The binder, a nanobody, covers a mixed surface of helix, strand and loop on a Roadblock/LC7 domain containing protein from Parabasalia. Aromatic and aliphatic side chains lie there among charged and polar ones, and the site takes in the target's C-terminal loop. A structure prediction model produced all the structures and binding outcomes here, and none is a measurement.

Target sequence: MTEAEKILNDLSTKEGVIGTIAMTKEGVPIRTTFSADETNTFSALVAHFISRTHKALEEIPEAGELEIVRIRSKKNELIIAPYGEFIFIAVQNPFSNKKQ

Starting nanobody: QVQLVESGGGLVQAGGSLRLSCAASGRTDGIVRSGWFRQAPGKERESVAAIVTVNGVTHYADSVKGRFTISRDNSKNTVYLQMNSLKPEDTAVYYCAALVRHPGSILLIDEYWGQGTQVTVSS

Structure prediction before any mutation:
């Protein structure tokens, strides 16, 4: 099992994860639990965002390398992990656990 | 639209077993995650168990690990909670919940809940 496959499998077991994507730094999908059409647009957007995030960190002294980006919106959390030539994405949807 | 209906609750003595069922109807092909929650009187509702549709991965609250098992019957759109070695502390209303993803979107999710089923564990 490759390092990339191990990372993807680990992400898939985290609580609340409903799907995952592995892609190149350029946004080309390698493995996805979603449909190809859904993945292609989404992965391209994430790759662009991560590229900009890398550039921003280069301008912050002593920030170090980008390891993880977490984006929390009203219904979702995205966990995005750059690793070498790859980017891994986990989509999490916690139940609200509060009154509707 | 998804409708969830729980069944299987009731009164049982400590040490006993119950099996809860959650039957889903309507637009069930989009269900990506199902779970069981419970709420005891005077307490906040808490997660008990969850299962991911695509790969069957399960998660459990620490208080129920080894005693409860969540499962899904692929052919019936039904999720089960097998509850063994029941304790008075397990007394609660148990709710089934499901997350449903819209086709064409990775992020558009709706959440549905059942009406709940009472489980009472007597000592």
């Amino acid at each position: 099992m490759t390092e990339a496959e191990k990372i993807l499998n680990d992400l898939s077991t985290k609580e609340g994860v409903i799907g995952t994507i592995a892609m190149t730094k350029e946004g080309v999908p390698i493995r996805t639990t979603f449909s190809a059409d859904e993945t292609n647009t989404f992965s391209a957007l994430v790759a662009h965002f991560i590229s900009r995030t890398h550039k921003a960190l280069e301008e912050i002294p002593e920030a170090g390398e980008l390891e993880i980006v977490r984006i929390r919106s009203k219904k979702n959390e995205l966990i995005i992990a750059p690793y070498g030539e790859f980017i891994f994405i986990a989509v999490q949807n916690p139940f609200s656990n509060k009154k509707q | 639209q998804v409708q969830l209906v729980e069944s299987g609750g009731g009164l049982v003595q400590a040490g006993g077993s119950l099996r809860l069922s959650c039957a889903a109807s309507g637009r069930t092909d989009g269900i990506v995650r199902s779970g069981w929650f419970r709420q005891a009187p005077g307490k906040e509702r808490e997660s008990v168990a969850a299962i991911v549709t695509v790969n069957g991965v399960t998660h459990y609250a620490d208080s129920v690990k080894g005693r409860f098992t969540i499962s899904r019957d692929n052919s019936k759109n039904t999720v089960y909670l097998q509850m063994n070695s029941l304790k008075p502390e397990d007394t609660a209303v148990y709710y089934c919940a499901a997350l449903v993803r819209h086709p064409g979107s990775i992020l558009l999710i709706d959440e549905y809940w059942g009406q709940g089923t009472q489980v009472t564990v007597s000592s």

Numbering runs sequentially along each chain, without an antibody scheme. Mutations are always in the binder, and each step starts from the best design so far.

## Step 1: I109W

Ile109 in CDR3 packs on the target's Asn93 and makes a backbone hydrogen bond to its Lys75. Predicted engagement of the target wanes with I109W, so the starting design stays. The variant has no reliable pose, perhaps because the large indole is hard to accommodate.

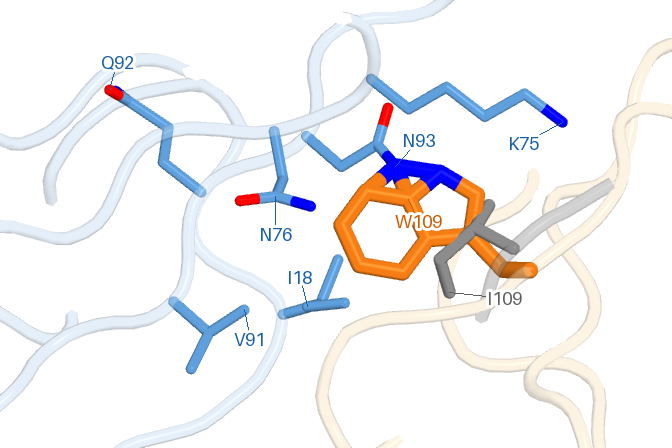
I109W near Lys75 and Asn93, with the old side chain gray, the new one orange and target residues blue. Each close-up shows one of several predicted models, with close polar atoms joined by dashes; the description keeps to bonds found in a majority of the models.

## Step 2: R101K

Arg101 in CDR3 rests on the target's Phe34 and forms a salt bridge with its Glu38. Checked in silico, R101K looks like an upgrade and is carried forward. Lysine keeps both interactions, while the binder's His59 loses a hydrogen bond to the target's Glu15 backbone. These contacts do not explain the gain.

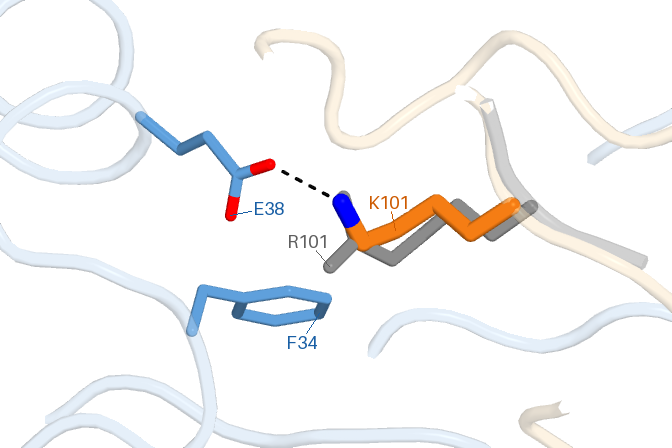
R101K with the target's Phe34 and Glu38.

## Step 3: R33I/S34D/A97S

Arg33 in CDR1 lies against the target's Gly16, Ile18 and Phe95 and hydrogen-bonds to its Asn93 backbone. Neighboring Ser34 grazes Phe95, and Ala97 in CDR3 packs on it. The variant is predicted to bind far more weakly than the best design so far and is dropped. Its placement is uncertain. Added polarity around Phe95 may be costly, but no single mutation can be blamed.

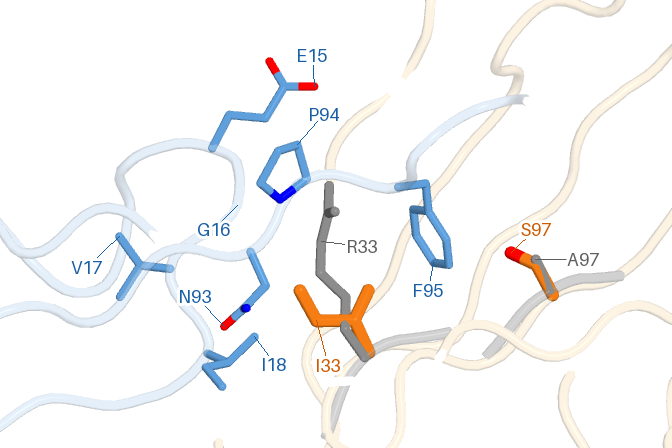
R33I and A97S, laid onto the earlier design's pose, near the target's Ile18, Asn93 and Phe95.

## Step 4: I109W

This mutation returns in the Lys101 design, where Ile109 packs on the target's Asn93. Judged against the best design so far, its modelled hold is much looser, and it is discarded. Again no dependable pose emerges, consistent with a side chain too bulky for the position.

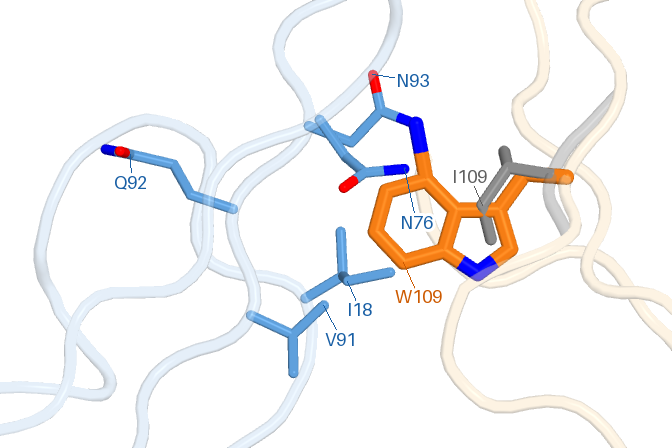
I109W beside the target's Ile18, Asn76 and Asn93.

## Step 5: G104A

Gly104 in CDR3 hydrogen-bonds through its backbone to the target's Glu38. By the model's reckoning, G104A is a far weaker binder, so glycine stays. The model cannot place the variant with confidence. A methyl group may crowd Glu38 or disfavor a loop shape that glycine adopts easily.

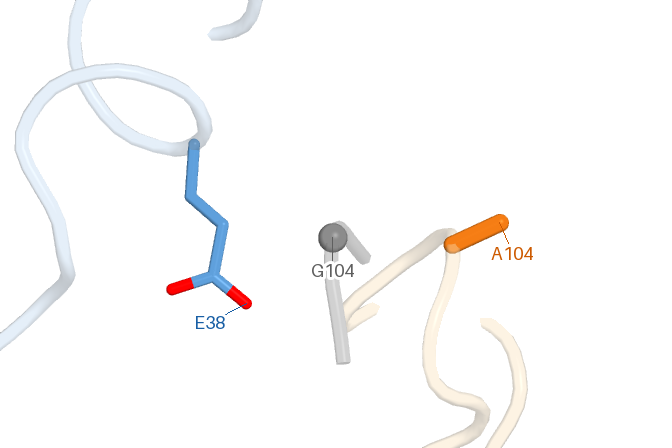
G104A next to the target's Glu38.

## Step 6: K101Q

Lys101 lies on the target's Phe34 and pairs with its Glu38. The K101Q form is predicted to perform worse than the best design so far and is set aside. No clear pose results. Glutamine is uncharged, so losing the salt bridge is the likely cost.

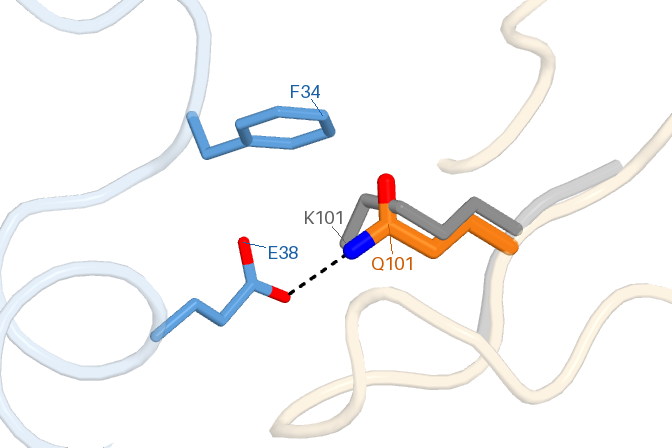
K101Q with the target's Phe34 and Glu38.

## Step 7: G56D/A97Y/L107V

Gly56 in CDR2 has no consistent target contact. In CDR3, Ala97 touches the target's Phe95, and Leu107 its Phe42 and Asn76. Predicted engagement falls sharply, and none of the mutations is kept. The pose is unresolved. Tyrosine might crowd Phe95 and valine might fall short of Phe42, but the effects cannot be separated.

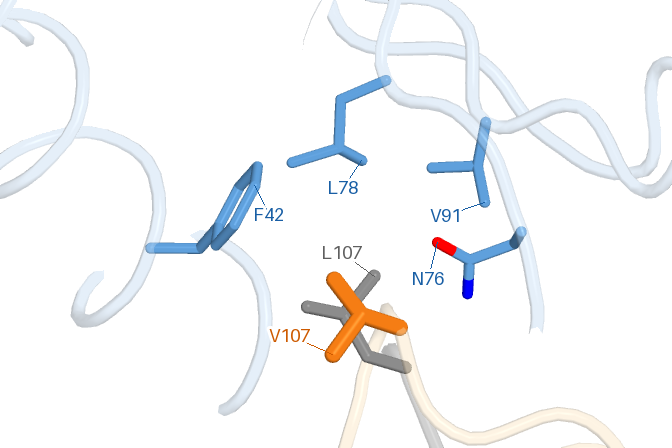
L107V near the target's Phe42, Asn76 and Leu78.

## Step 8: R33Q/A98E/L108D

Arg33 contacts the target's Gly16, Ile18, Asn93 and Phe95. In CDR3, Ala98 brushes Phe95 and Leu108 has no regular partner. In silico, the combination looks like an upgrade, and all three mutations are carried forward.

Gln33 gives up Gly16 but retains the other contacts, Glu98 still only brushes Phe95, and Asp108 gains a salt bridge with the target's Lys75. That charge pair is a plausible contributor, though no variant isolates it.

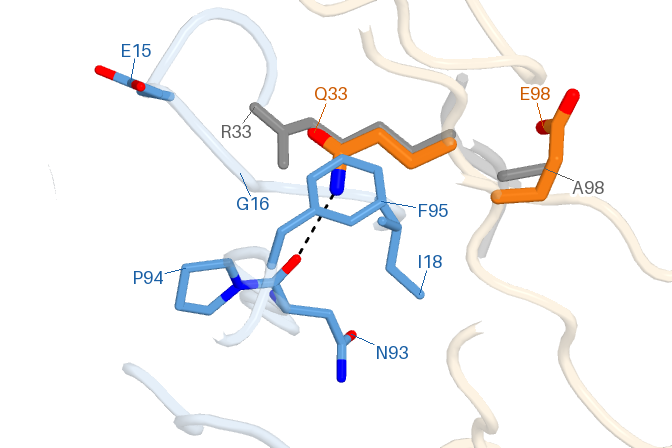
R33Q and A98E near the target's Ile18, Asn93 and Phe95.

## Step 9: G35T/E98M/L107H

Gly35 in CDR1 and Glu98 both skim the target's Phe95. Leu107 packs on its Phe42, Asn76 and Leu78, with a backbone hydrogen bond to Asn76. This variant is expected to bind more weakly than the best design so far and is dropped.

Thr35 now packs on Phe95 and Met98 remains marginal, but His107 keeps only the backbone bond. The binder's Gln33 also lets go of Asn93 and Phe95, and its His59 loses a hydrogen bond to the target's Thr13. Lost hydrophobic packing at 107 may be part of the cost.

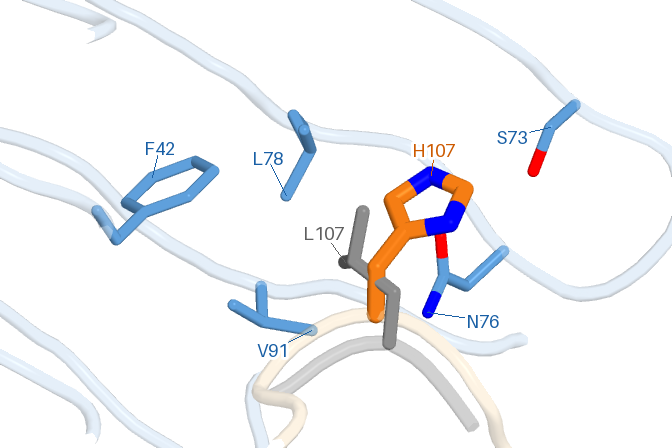
L107H with the target's Phe42, Asn76 and Leu78.

## Step 10: I109W

In the current design, Ile109 sits against the target's Ile18 and Asn93. The modelled hold of I109W is looser than that of the best design so far, so isoleucine stays. This time there is a pose: tryptophan also reaches the target's Lys75, Asn76 and Gln92, while the binder's Gln33 loses its hydrogen bond to Asn93. The extra bulk seems to disturb neighboring interactions.

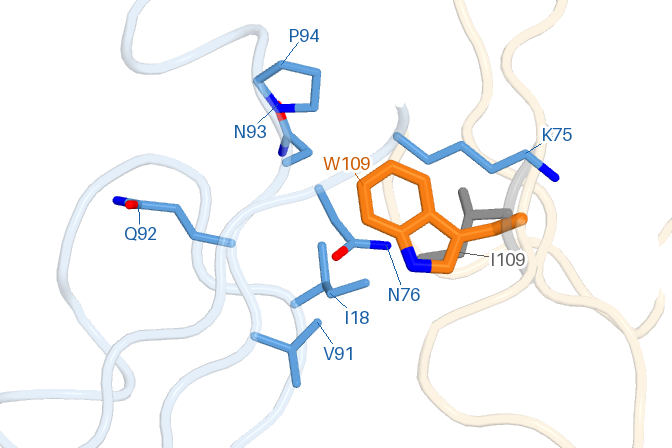
I109W among the target's Ile18, Lys75, Asn76, Gln92 and Asn93.

## Step 11: K101Y

Lys101 still contacts the target's Phe34 and Glu38. The model rates K101Y a much weaker binder, and it is discarded. No trustworthy pose is found. Tyrosine could in principle stack on Phe34, but like glutamine it lacks the positive charge that Glu38 appears to call for.

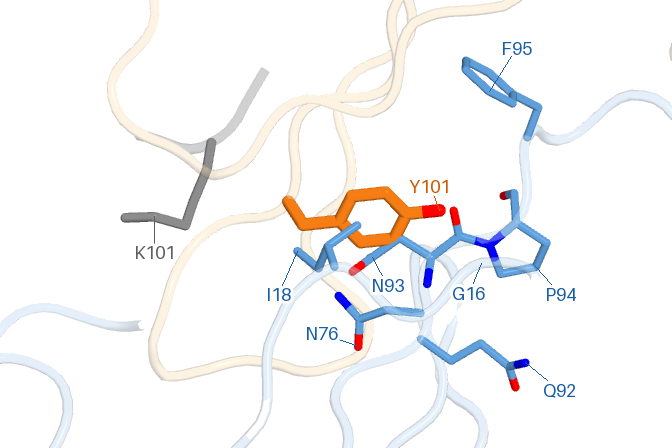
K101Y, laid onto the earlier design's pose, with the target's Ile18, Asn93 and Phe95.

## Step 12: Q33I/L99K/I109V

Gln33 packs on the target's Ile18 and Phe95 and hydrogen-bonds to its Asn93 backbone. Leu99 in CDR3 touches Asn93 and Phe95, and Ile109 touches Ile18 and Asn93. This form is predicted to perform on a par with the best design so far and is not adopted.

Lys99 adds hydrogen bonds to Asn93 and the target's Pro94 backbone, while Ile33 packs without a hydrogen bond. Val109 loses Ile18 but bonds through its backbone to the target's Lys75, and the binder's Leu107 slips off the target's Leu78. Gains and losses may cancel.

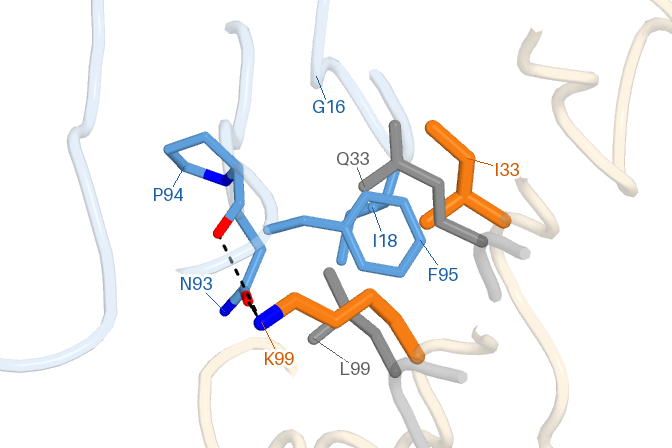
Q33I and L99K near the target's Ile18, Asn93, Pro94 and Phe95.

## Step 13: S105T

Ser105 in CDR3 makes only glancing contact with the target's Glu38. Predicted engagement persists about unchanged with S105T, and serine stays. Threonine is just as peripheral, so its extra methyl probably has little to do.

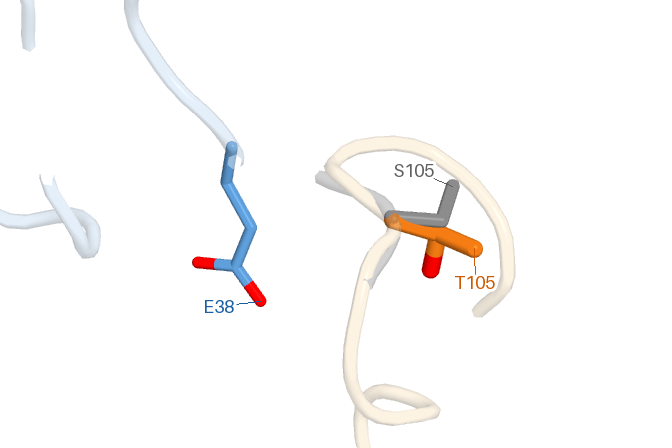
S105T beside the target's Glu38.

## Step 14: Q33L/K101Q/D108L

Gln33 contacts the target's Ile18, Asn93 and Phe95, while Lys101 and Asp108 form salt bridges with its Glu38 and Lys75, respectively. Computationally, this looks like a large downgrade, and it is dropped. The variant has no settled pose. Removing both charges probably matters, since K101Q alone was already unfavorable, but the shares are unknown.

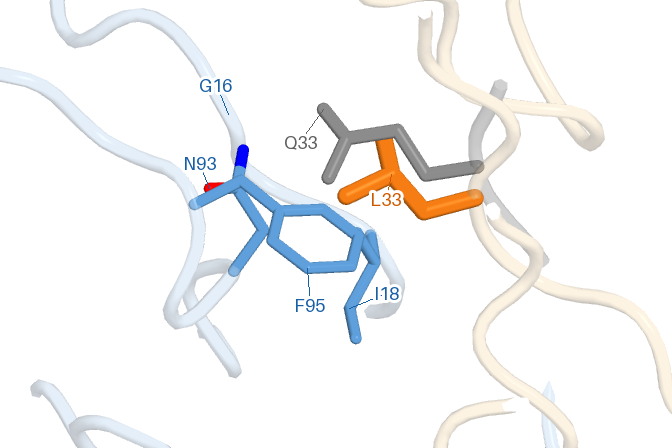
Q33L near the target's Ile18, Asn93 and Phe95.

## Step 15: V57P

Val57 in CDR2 rests on the target's Thr13. V57P is predicted to bind far more weakly than the best design so far and is discarded. Its position on the target is uncertain. Proline restricts the backbone and removes an amide hydrogen, which may distort CDR2.

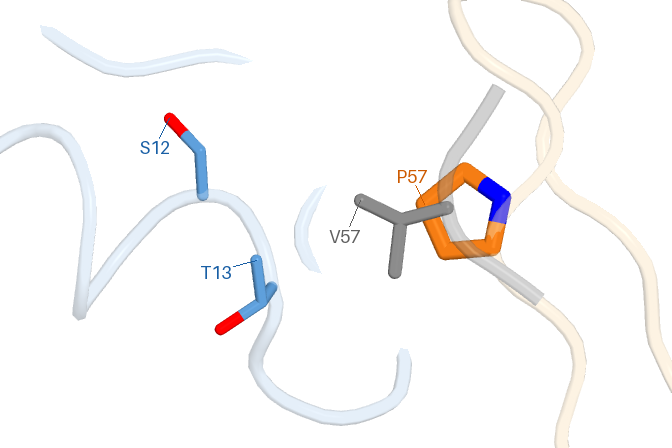
V57P beside the target's Ser12 and Thr13.

## Step 16: L99Q

Leu99 packs on the target's Asn93 and Phe95. Judged against the best design so far, L99Q has a firmer predicted hold and is carried forward. Glutamine preserves the packing and adds hydrogen bonds to the Asn93 side chain and the backbones of Asn93 and Pro94. It probably satisfies polar groups that leucine cannot, as lysine did in step 12 alongside other mutations.

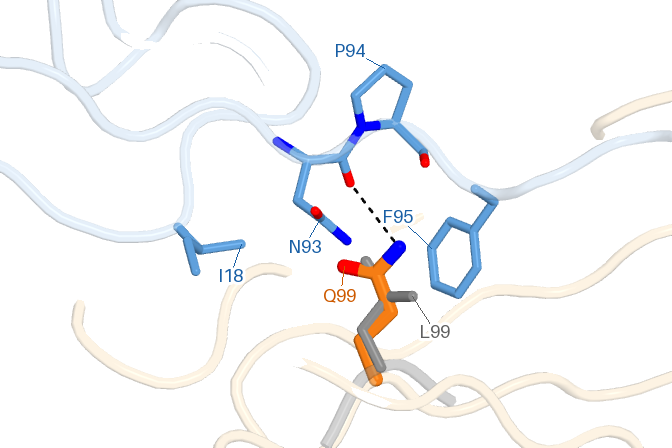
L99Q with the target's Asn93, Pro94 and Phe95.

## Step 17: V54L

Val54 in CDR2 touches the target's Thr33. By the model's reckoning, V54L is a weaker binder, so valine stays. Leucine still touches Thr33, and the binder's Asn55 gains a hydrogen bond to the target's Ser12 backbone. However, binder residues Gln33 and Val52 lose Ile18, and framework Arg45 loses its backbone bond to the target's Asn97. The longer side chain may shift the whole binder.

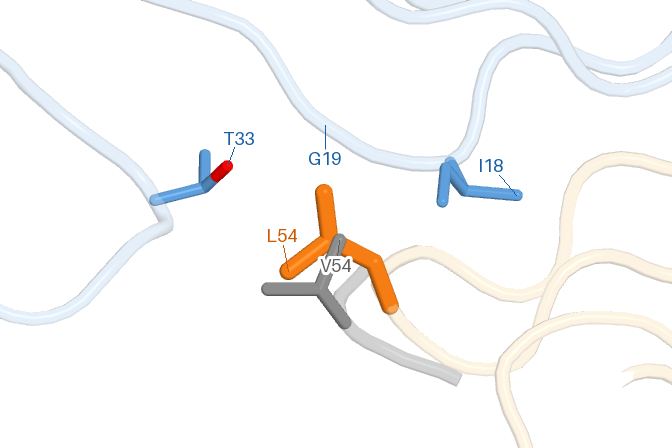
V54L near the target's Ile18 and Thr33.

## What the target wants

The best design overall comes from step 16 and carries R33Q/A98E/L99Q/R101K/L108D. It is predicted to bind far better than the start, with moderate confidence in the interface.

Final sequence: QVQLVESGGGLVQAGGSLRLSCAASGRTDGIVQSGWFRQAPGKERESVAAIVTVNGVTHYADSVKGRFTISRDNSKNTVYLQMNSLKPEDTAVYYCAEQVKHPGSILDIDEYWGQGTQVTVSS

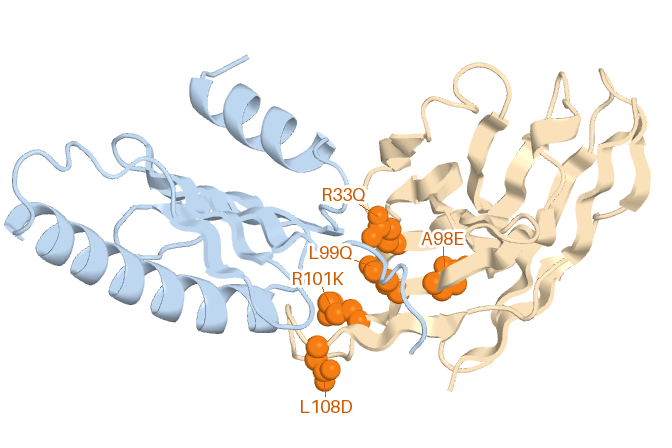
The final complex, with the target pale blue, the binder pale orange and side chains that differ from the start as orange spheres.

The predictions favor an interface carried largely by CDR3. Position 101 wants a positive charge for the target's Glu38, with lysine preferred to arginine. At 99, glutamine can both pack on Phe95 and hydrogen-bond to the loop around it. Acidic residues at 108 and 110 pair with Lys75, although Asp108 arrived with other mutations and Asp110 was never varied.

In the final model, aliphatic residues at 106 and 107 cover the target's Phe42 patch, and those at 32, 52 and 109 meet Ile18. Binder residues Gln33, Phe37, Ala97 and Glu111 surround the target's Phe95. Several of these roles rest on modelled contacts alone.

The predictions favor keeping glycine at 104 and valine at 54 and 57, while 105 accepts serine or threonine. They argue against neutral residues at 101, proline at 57 and tryptophan at 109, even where it touches more of the target.